# Minibinder designs against a DUF2971 domain-containing protein

The target was a DUF2971 domain-containing protein.

Target sequence: MLFKYLPVDRLDVIENLKIRFSPLRSLNDPFEAYPLVNISEDINPVINQTLREFDECWARAPESEKTKENRNLYEEMKEDFLNNAQDISNPHKLGLALTDFLKHLGVLSLSRTNSSLLMWSHYASCNKGYVIGFDEHHEFFHRRDLKGDIVRPLPVIYTTARSSVNDSHYAYRQKLFGEKPIEWSYEEEERLFLNHIDSRFATSKDEYGMDVILTDIPKDVISSVYLGSNSSRDTKYRVWEALRQNHIQAAVYQAGISRTEYKVEFEKIEQECL

Starting binder: MSISEVFIEFLKDLGNKPTTWEELRDNYLEDKKLIDEYAKAHGDDDDDDDDDLVEILKYLWALARILYFIFF

Here is the predicted structure of the unmutated complex.
């Protein structure tokens, strides 16, 4: 199961079934806002693969398309690509370009644990908020991207040294955009990426000046809800109303503090009558 | 239109990666047209800002082609 810690001022997530996929620059870790951009030394395989794709498209063209004009255009396109691709390895130019790209990459941050004292404190309004438990086997977490590949939550890599991207394989996304300092390993974070946050669907801007774009949550992806140990009666009422109004079949738990250990304990609860 | 929105237009075909010469050609011609129109609207013929803008846009176009194979 995958969990999302939410503050009291985000009860709208469960009420409206909409969640933000955040751009990296809106994340609270400064190392997340500025991924390593040192891919210059190994960019040649990617350039060569791009040229191979151009050549394959041209080779498959019907004879009616192999005119002098189209051959000249094909050679012009390849020359334009090569002339501008040689600067992609420049770390400064790549960093500037990735700033624009990073506005459109969306991240949903989830956790494998619902029992982190630090996460309940930092992300759930000091135990006054709530946690949503998601069914990780739901199709929401097994989406097909634009190439037809399955996009699933990826574990964050926790390390003491920042990685560089030197590989054109799909796994490098995790190294470039899913790496955190070892100090954050208690979060047990996994990330779901969306490659296209469209600014035309923005509802507002956040404190970093980045667009807020909300994504629909299927009601049947929600398996459980965990009420914070200090949650108010109003918070509990609004959670129960959200579940009822949206026809969500989810188990509800009350968090409590262990009397003998530094851990959170959960008791399954039913909606109170009257 | 901002430079970020122009970059999104270069990426717009990521869901429909060109598999034919016709698609690849048409995408390239549309992107060239967008670069020329954007540069004309935001600069002058002999302005250093105009030349720098075209350079940036061509760089972003080349980067978008590479990103087909990194992300899509």
């Amino acid at each position: 199961m995958l969990f999302k810690y939410l503050p009291v001022d985000r009860l709208d997530v469960i009420e409206n079934l909409k969640i933000r996929f955040s751009p990296l620059r809106s994340l609270n870790d400064p190392f997340e806002a500025y991924p390593l951009v040192n891919i210059s030394e190994d960019i040649n395989p990617v350039i060569n693969q791009t040229l191979r794709e151009f050549d394959e498209c041209w080779a498959r063209a019907p004879e009616s398309e192999k005119t002098k004009e189209n051959r000249n255009l094909y050679e012009e396109m390849k020359e334009d690509f090569l002339n501008n691709a040689q600067d992609i390895s420049n770390p400064h130019k790549l960093g500037l370009a990735l700033t624009d790209f990073l506005k459109h990459l969306g991240v949903l941050s989830l956790s494998r644990t619902n029992s982190s004292l630090l996460m309940w404190s930092h992300y759930a309004s000091c135990n006054k908020g709530y946690v949503i438990g998601f069914d990780e086997h739901h199709e929401f977490f097994h989406r097909r991207d634009l190439k037809g590949d399955i996009v699933r939550p990826l574990p964050v890599i926790y390390t003491t040294a920042r990685s560089s991207v030197n590989d054109s394989h799909y796994a490098y996304r995790q190294k470039l955009f899913g790496e955190k300092p070892i100090e954050w390993s208690y979060e047990e974070e996994e990330r779901l990426f969306l490659n296209h946050i469209d600014s035309r669907f923005a509802t507002s801007k956040d404190e970093y000046g980045m667009d807020v774009i909300l994504t629909d949550i299927p009601k049947d992806v929600i398996s459980s809800v965990y009420l914070g140990s200090n949650s108010s009666r109003d918070t509990k009422y609004r959670v129960w109303e959200a579940l009822r109004q949206n026809h969500i079949q989810a188990a509800v738990y009350q968090a409590g503090i262990s009397r003998t250990e530094y851990k959170v304990e959960f008791e399954k609860i039913e909606q109170e009558c009257l | 239109m901002s430079i970020s929105e122009v970059f999104i237009e270069f990426l717009k075909d990521l869901g429909n990666k060109p598999t034919t010469w016709e698609e690849l050609r048409d995408n390239y011609l549309e992107d060239k047209k967008l670069i020329d129109e954007y540069a004309k609207a935001h600069g002058d013929d002999d302005d250093d800002d105009d030349d720098d803008l075209v350079e940036i846009l061509k760089y972003l176009w080349a980067l978008a082609r590479i990103l087909y194979f990194i992300f899509f």

All structures and effects on binding were computed, not measured.

Design 1. The starting binder received Ile8→Tyr and Ala62→Asp. Ile8, in helix 1, had rested against target His104, and Ala62, in helix 3, against target Phe81 and Asn84. The edits made the binder inferior in predicted binding, so the start remained the running best. Tyr8 found no stable partner, while Asp62 kept both neighbours and hydrogen-bonded to target Asn84. The lost isoleucine contact or the cost of desolvating a carboxylate against an aromatic ring may have outweighed that bond.

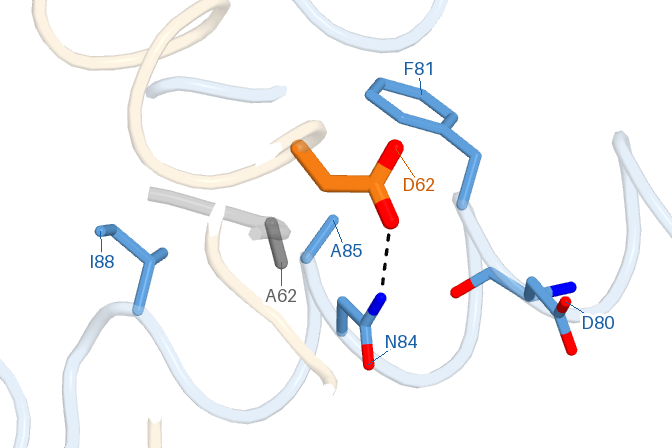
Ala62→Asp, with the old side chain in gray, the new in orange, and target residues including Phe81 and Asn84 in blue. These views use one predicted model apiece and draw its polar contacts as dashes; some don't hold up in repeat predictions, and the text doesn't count them.

Design 2. Arg25→Tyr and Tyr28→Phe both changed helix 2. Arg25 had formed a salt bridge with target Glu65 and touched Leu73; Tyr28 had lain against target Leu73 and Met77 and hydrogen-bonded to Glu76 and Asp80. In the prediction, the pair seemed highly unfavorable to binding. The binder could not be placed reliably, leaving its new contacts unknown. Both edits removed groups that paired with target acids, a plausible cause.

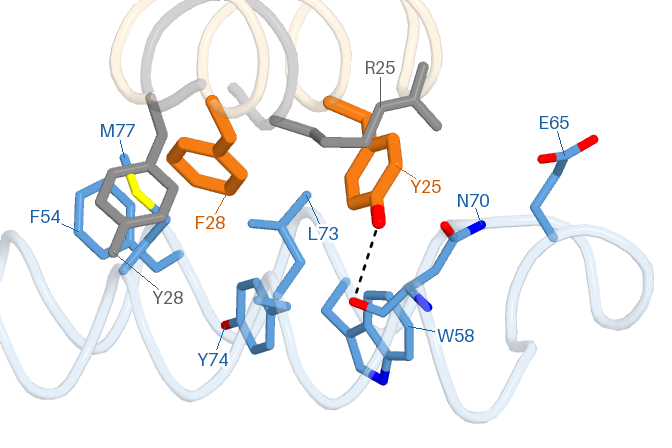
Arg25→Tyr and Tyr28→Phe with target Glu65, Leu73 and Met77.

Design 3. Arg25→Tyr, again replacing the partner of target Glu65, was combined with Ile70→Asn in helix 3, where isoleucine had touched target Tyr172. Modelled recognition of the target was far poorer than in the running best. Tyr25 met target Leu73 and Met77 without a salt bridge, and Asn70 touched target Val46 and made a backbone-to-backbone hydrogen bond with His169. Losing the charge pair may have hurt, as may putting a polar amide beside a valine.

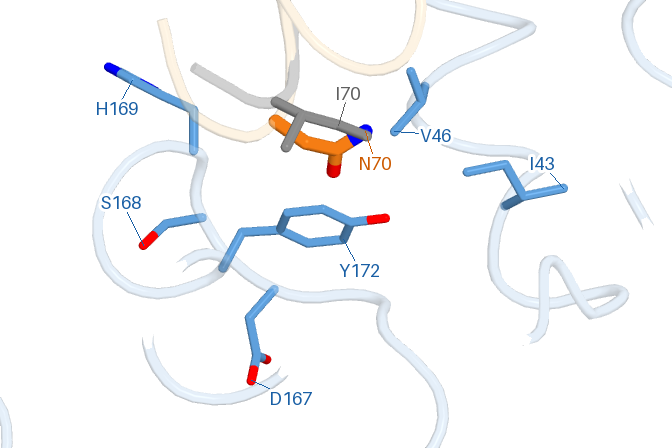
Ile70→Asn with target Val46, His169 and Tyr172.

Design 4. Glu5→Lys changed a helix 1 residue that had only grazed target Ser199, and Leu63→Met a helix 3 residue seated on target Ile88 and Ala97. The edits left predicted affinity about the same and were not kept. Lys5 had no lasting contact, while Met63 retained both partners and added target Leu94. This nonpolar patch apparently tolerated a flexible side chain of similar size.

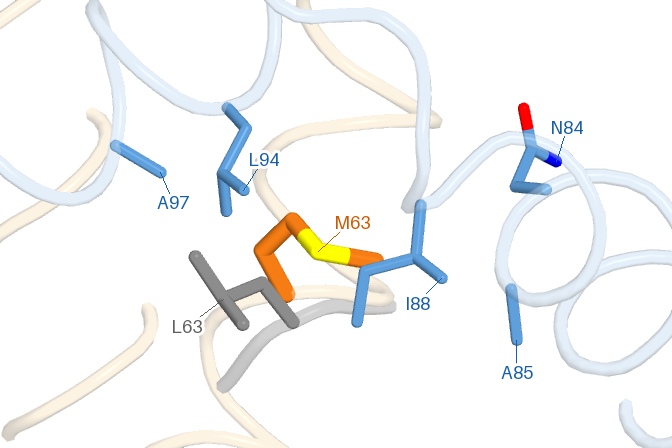
Leu63→Met with target Ile88, Leu94 and Ala97.

Design 5. The edits were Tyr28→His and Tyr59→Gln. Tyr28 had hydrogen-bonded to target Glu76 and Asp80; Tyr59, in helix 3, had covered target Asp87, Ile88, Lys93 and Ala97 and bonded to the Leu94 backbone. After these edits, the target was expected to be bound less well than by the running best. His28 kept only target Met77, and Gln59 hydrogen-bonded to target Lys93 but left Ile88 and Ala97. The smaller, more polar residues probably covered too little hydrophobic surface.

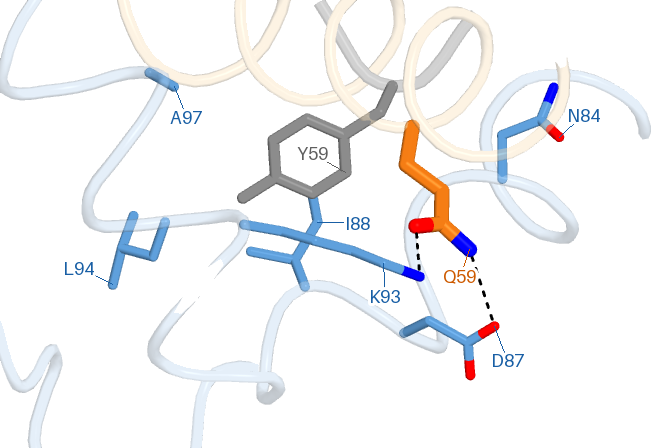
Tyr59→Gln with target Asp87, Ile88, Lys93 and Ala97.

Design 6. Helix 3 received Glu55→Arg and Ala62→Glu. Glu55 had formed a salt bridge with target Lys93 while lying near the like-charged Asp87, and Ala62 had faced target Phe81 and Asn84. The pair was predicted to weaken binding greatly. Arg55 held no consistent contact, and Glu62 kept alanine's neighbours. The lost salt bridge may have contributed, and, as in design 1, an acid at position 62 may have been poorly suited to target Phe81.

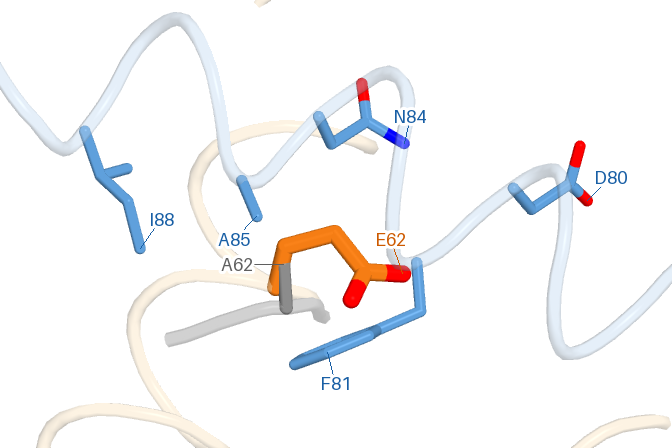
Ala62→Glu with target Asp80, Phe81 and Asn84.

Design 7. Lys17→Gly in a loop joined Lys58→Arg, Tyr59→Phe and Tyr68→Lys in helix 3. Lys17 had paired with target Glu53, and Tyr59 had occupied the patch around target Ile88. Lys58 and Tyr68 had only brushed target Asn84 and Lys147, respectively. The edits made the binder superior in predicted binding, and all four were carried into the new running best. Arg58 formed a salt bridge with target Asp80 and leaned on Asn84, while Phe59 exchanged the hydrogen bond to target Leu94 for packing against it. Gly17 and Lys68 made little or no contact. Better nonpolar fit and the new charge pair may have helped, though no edit was isolated.

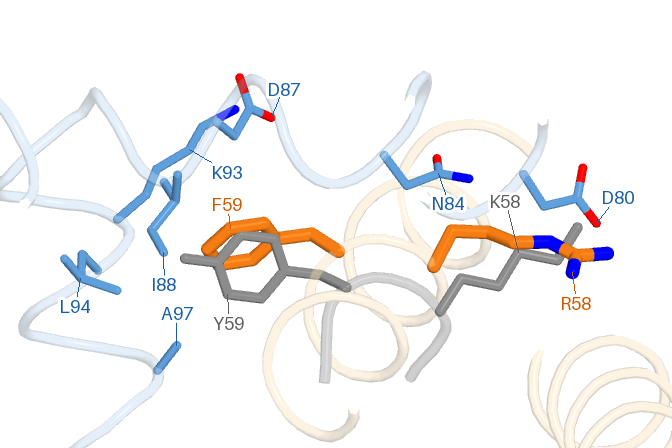
Tyr59→Phe and Lys58→Arg with target Asp80, Asn84, Ile88 and Leu94.

Design 8. This design combined Gly17→Tyr, Pro18→Leu, Leu60→Phe and Phe72→Glu. In the running best, loop residues Gly17 and Pro18 had skimmed target Leu146, Leu60 in helix 3 had sat on target Ala97, and the terminal Phe72 had lightly touched target Lys147 and Arg173. The combination appeared strongly unfavorable to computed binding. The binder shifted, and Phe60 added target Leu98, but Tyr17 had no steady partner, and Leu18 and Glu72 made only glancing contacts. Binder Arg65 left target Phe54. These mixed changes did not clearly explain so large a loss.

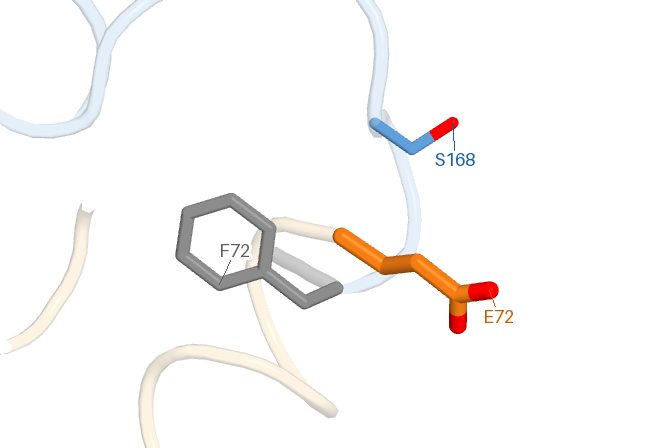
Phe72→Glu with target Ser168, the old binder overlaid on the new pose.

Design 9. Pro18→Trp and Phe72→His replaced two of the same residues, with their faint contacts to target Leu146 and to target Lys147 and Arg173. The edits boosted predicted affinity, and both entered the running best. Trp18 packed against target Phe54, whereas His72 only grazed target Ser164 and Asn166. The pose shifted, bringing binder Ser2 to target His196 and binder Ser4 to target Phe101. Aromatic packing by the indole and the reseating of helix 1 were plausible reasons, but the two edits could not be separated.

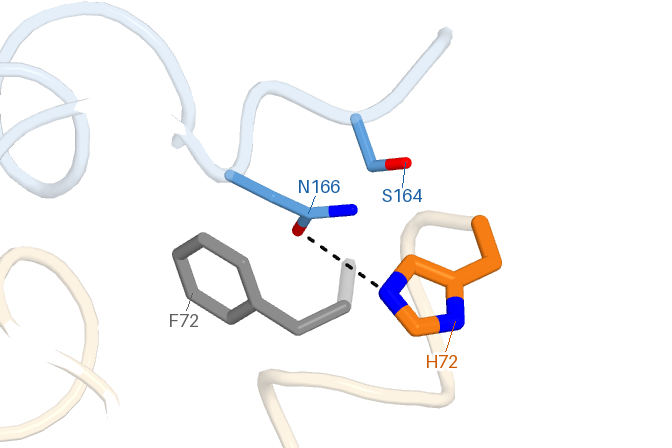
Phe72→His with target Ser164 and Asn166, the old binder overlaid on the new pose.

Design 10. Helix 1 received Glu5→Arg and Lys12→Leu. In the new pose, Glu5 had lain against target Asn195 and His196, and Lys12 had formed salt bridges with target Asp145 and Asp149 while touching His169 and Tyr172. Predicted recognition was much poorer than in the running best. Arg5 scarcely reached target His196, Leu12 touched only target Lys147, and binder Ser2 lost its hold on target His196. Leucine could not pair with the aspartates, which likely explained part of the loss.

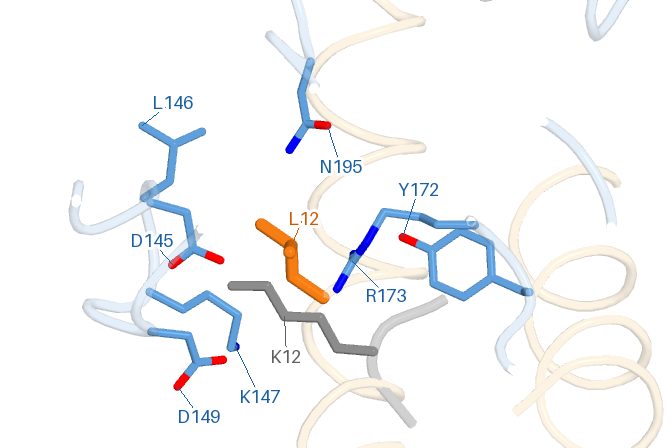
Lys12→Leu with target Asp145, Lys147, Asp149 and Tyr172.

Design 11. Phe7→Arg and Tyr28→Arg replaced two aromatic residues. Phe7, in helix 1, had rested on target Leu98 and Phe101, and Tyr28 had spanned target Leu73, Glu76, Met77 and Asp80. Afterwards, the target was expected to be bound far more weakly. In a shifted pose, Arg7 formed a salt bridge with target Asp100, and Arg28 did so with target Glu76 and Asp80. The charge pairs apparently could not make up for the lost ring packing.

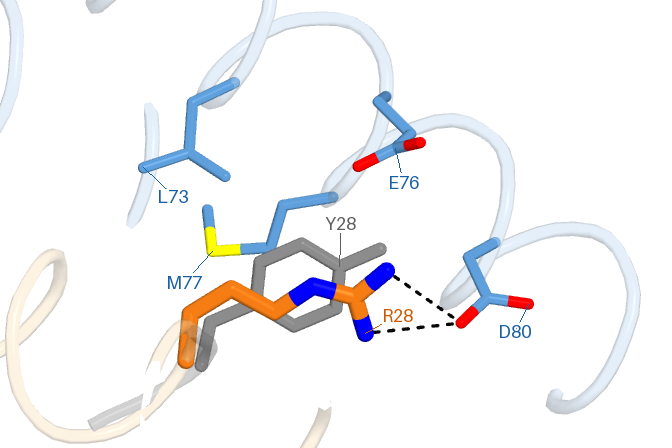
Tyr28→Arg with target Leu73, Glu76, Met77 and Asp80, the old binder overlaid on the new pose.

Design 12. Lys32→Arg changed the helix 2 salt-bridge partner of target Glu76, and Phe59→Tyr restored a hydroxyl to the ring lying on target Ile88, Leu94 and Ala97. The edits were predicted to weaken binding sharply. Arg32 kept the salt bridge, although binder Tyr28 lost its hydrogen bond to target Glu76. Tyr59 bonded to the backbone of target Ile88 and left Ala97. A preference for phenylalanine would agree with design 7, but these modest changes did not fully explain the size of the drop.

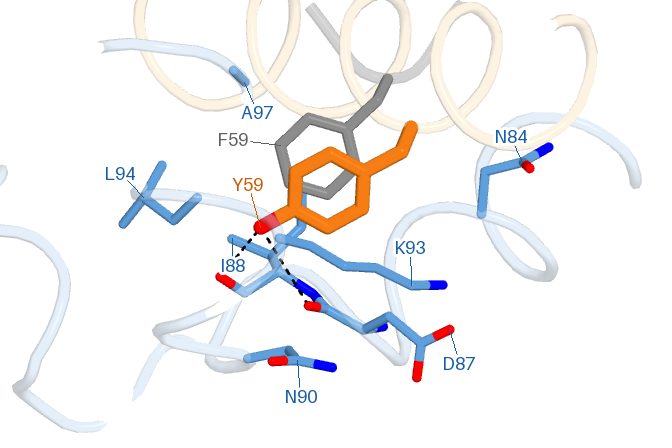
Phe59→Tyr with target Ile88, Leu94 and Ala97.

Design 13. Leu11→Phe in helix 1 came with Ile56→Val in helix 3. Leu11 had nestled among target Tyr172, Leu176 and Phe177, and Ile56 had touched target Ala97. The edits severely compromised modelled affinity. The binder moved, Phe11 lay on target Phe101 instead, and Val56 made no stable contact. The ring may have been too bulky for leucine's site, and valine too short to reach the target.

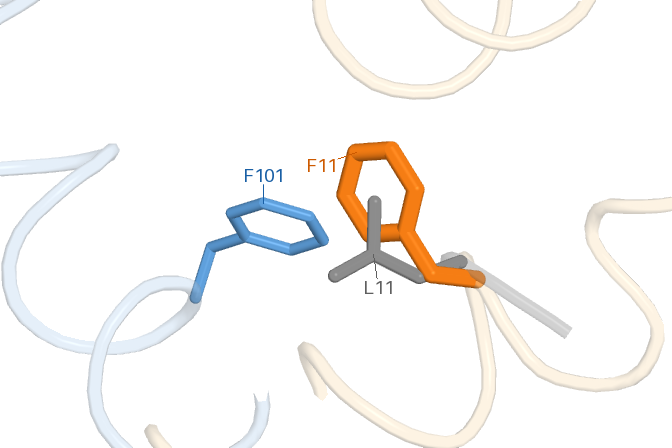
Leu11→Phe with target Phe101, the old binder overlaid on the new pose.

Design 14. The edits were Glu5→Tyr and Leu60→Ile. Glu5 had contacted target Asn195 and His196, and Leu60 target Ala97. Computed recognition fell far below that of the running best. Ile60 still met target Ala97, but Tyr5 had no settled partner, and a shift in pose separated binder Ser2 from target His196. Position 5, tolerant in design 4, may have become sensitive once helix 1 was reseated, although isoleucine's branching could also have disturbed helix 3.

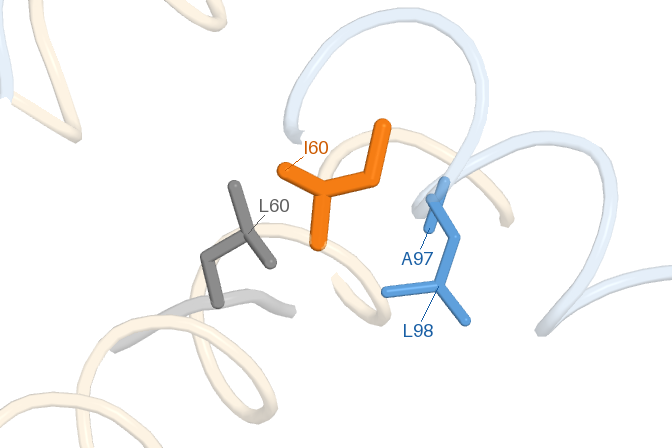
Leu60→Ile with target Ala97 and Leu98.

Design 9 was the best overall, with a confidently modelled interface and far better predicted binding than the start. It carried Lys17→Gly, Pro18→Trp, Lys58→Arg, Tyr59→Phe, Tyr68→Lys and Phe72→His.

Final binder: MSISEVFIEFLKDLGNGWTTWEELRDNYLEDKKLIDEYAKAHGDDDDDDDDDLVEILRFLWALARILKFIFH

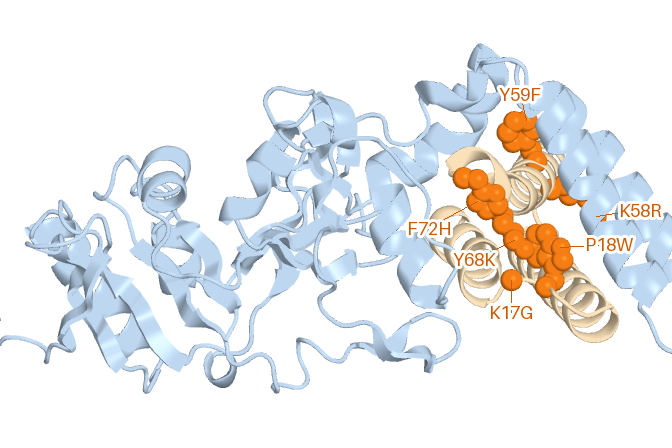
The final complex, with the target in pale blue, the binder in pale orange, and side chains that differ from the start as orange spheres.

Because edits always came in groups, preferences at single positions remained inferences. In binder helix 3, the predictions favored a nonpolar face: Phe59 and leucine or methionine at 63 against target Ile88 and Leu94, Ile56 and Leu60 against target Ala97, a small Ala62 beside target Phe81, and Ile70 near target Val46. In and before helix 2, they favored an aromatic Trp18 on target Phe54, a positive Arg25 by target Glu65, and Tyr28, whose ring covered target Leu73 and Met77 while it hydrogen-bonded to Glu76 and Asp80. In helix 1, they favored Phe7 on target Leu98 and Phe101, Leu11 among target Tyr172, Leu176 and Phe177, and Lys12 by target Asp145 and Asp149, with Ser2, Ser4 and Glu5 around target Asn195 and His196. Binder Trp21, Trp61, Ile66, Phe69 and Phe71 also packed broadly but were never varied.

The predictions disfavored designs that put an acid at binder position 62, removed the positive charge at 25 or 12, enlarged Leu11, or traded well-packed rings for polar side chains, even when new hydrogen bonds or salt bridges formed.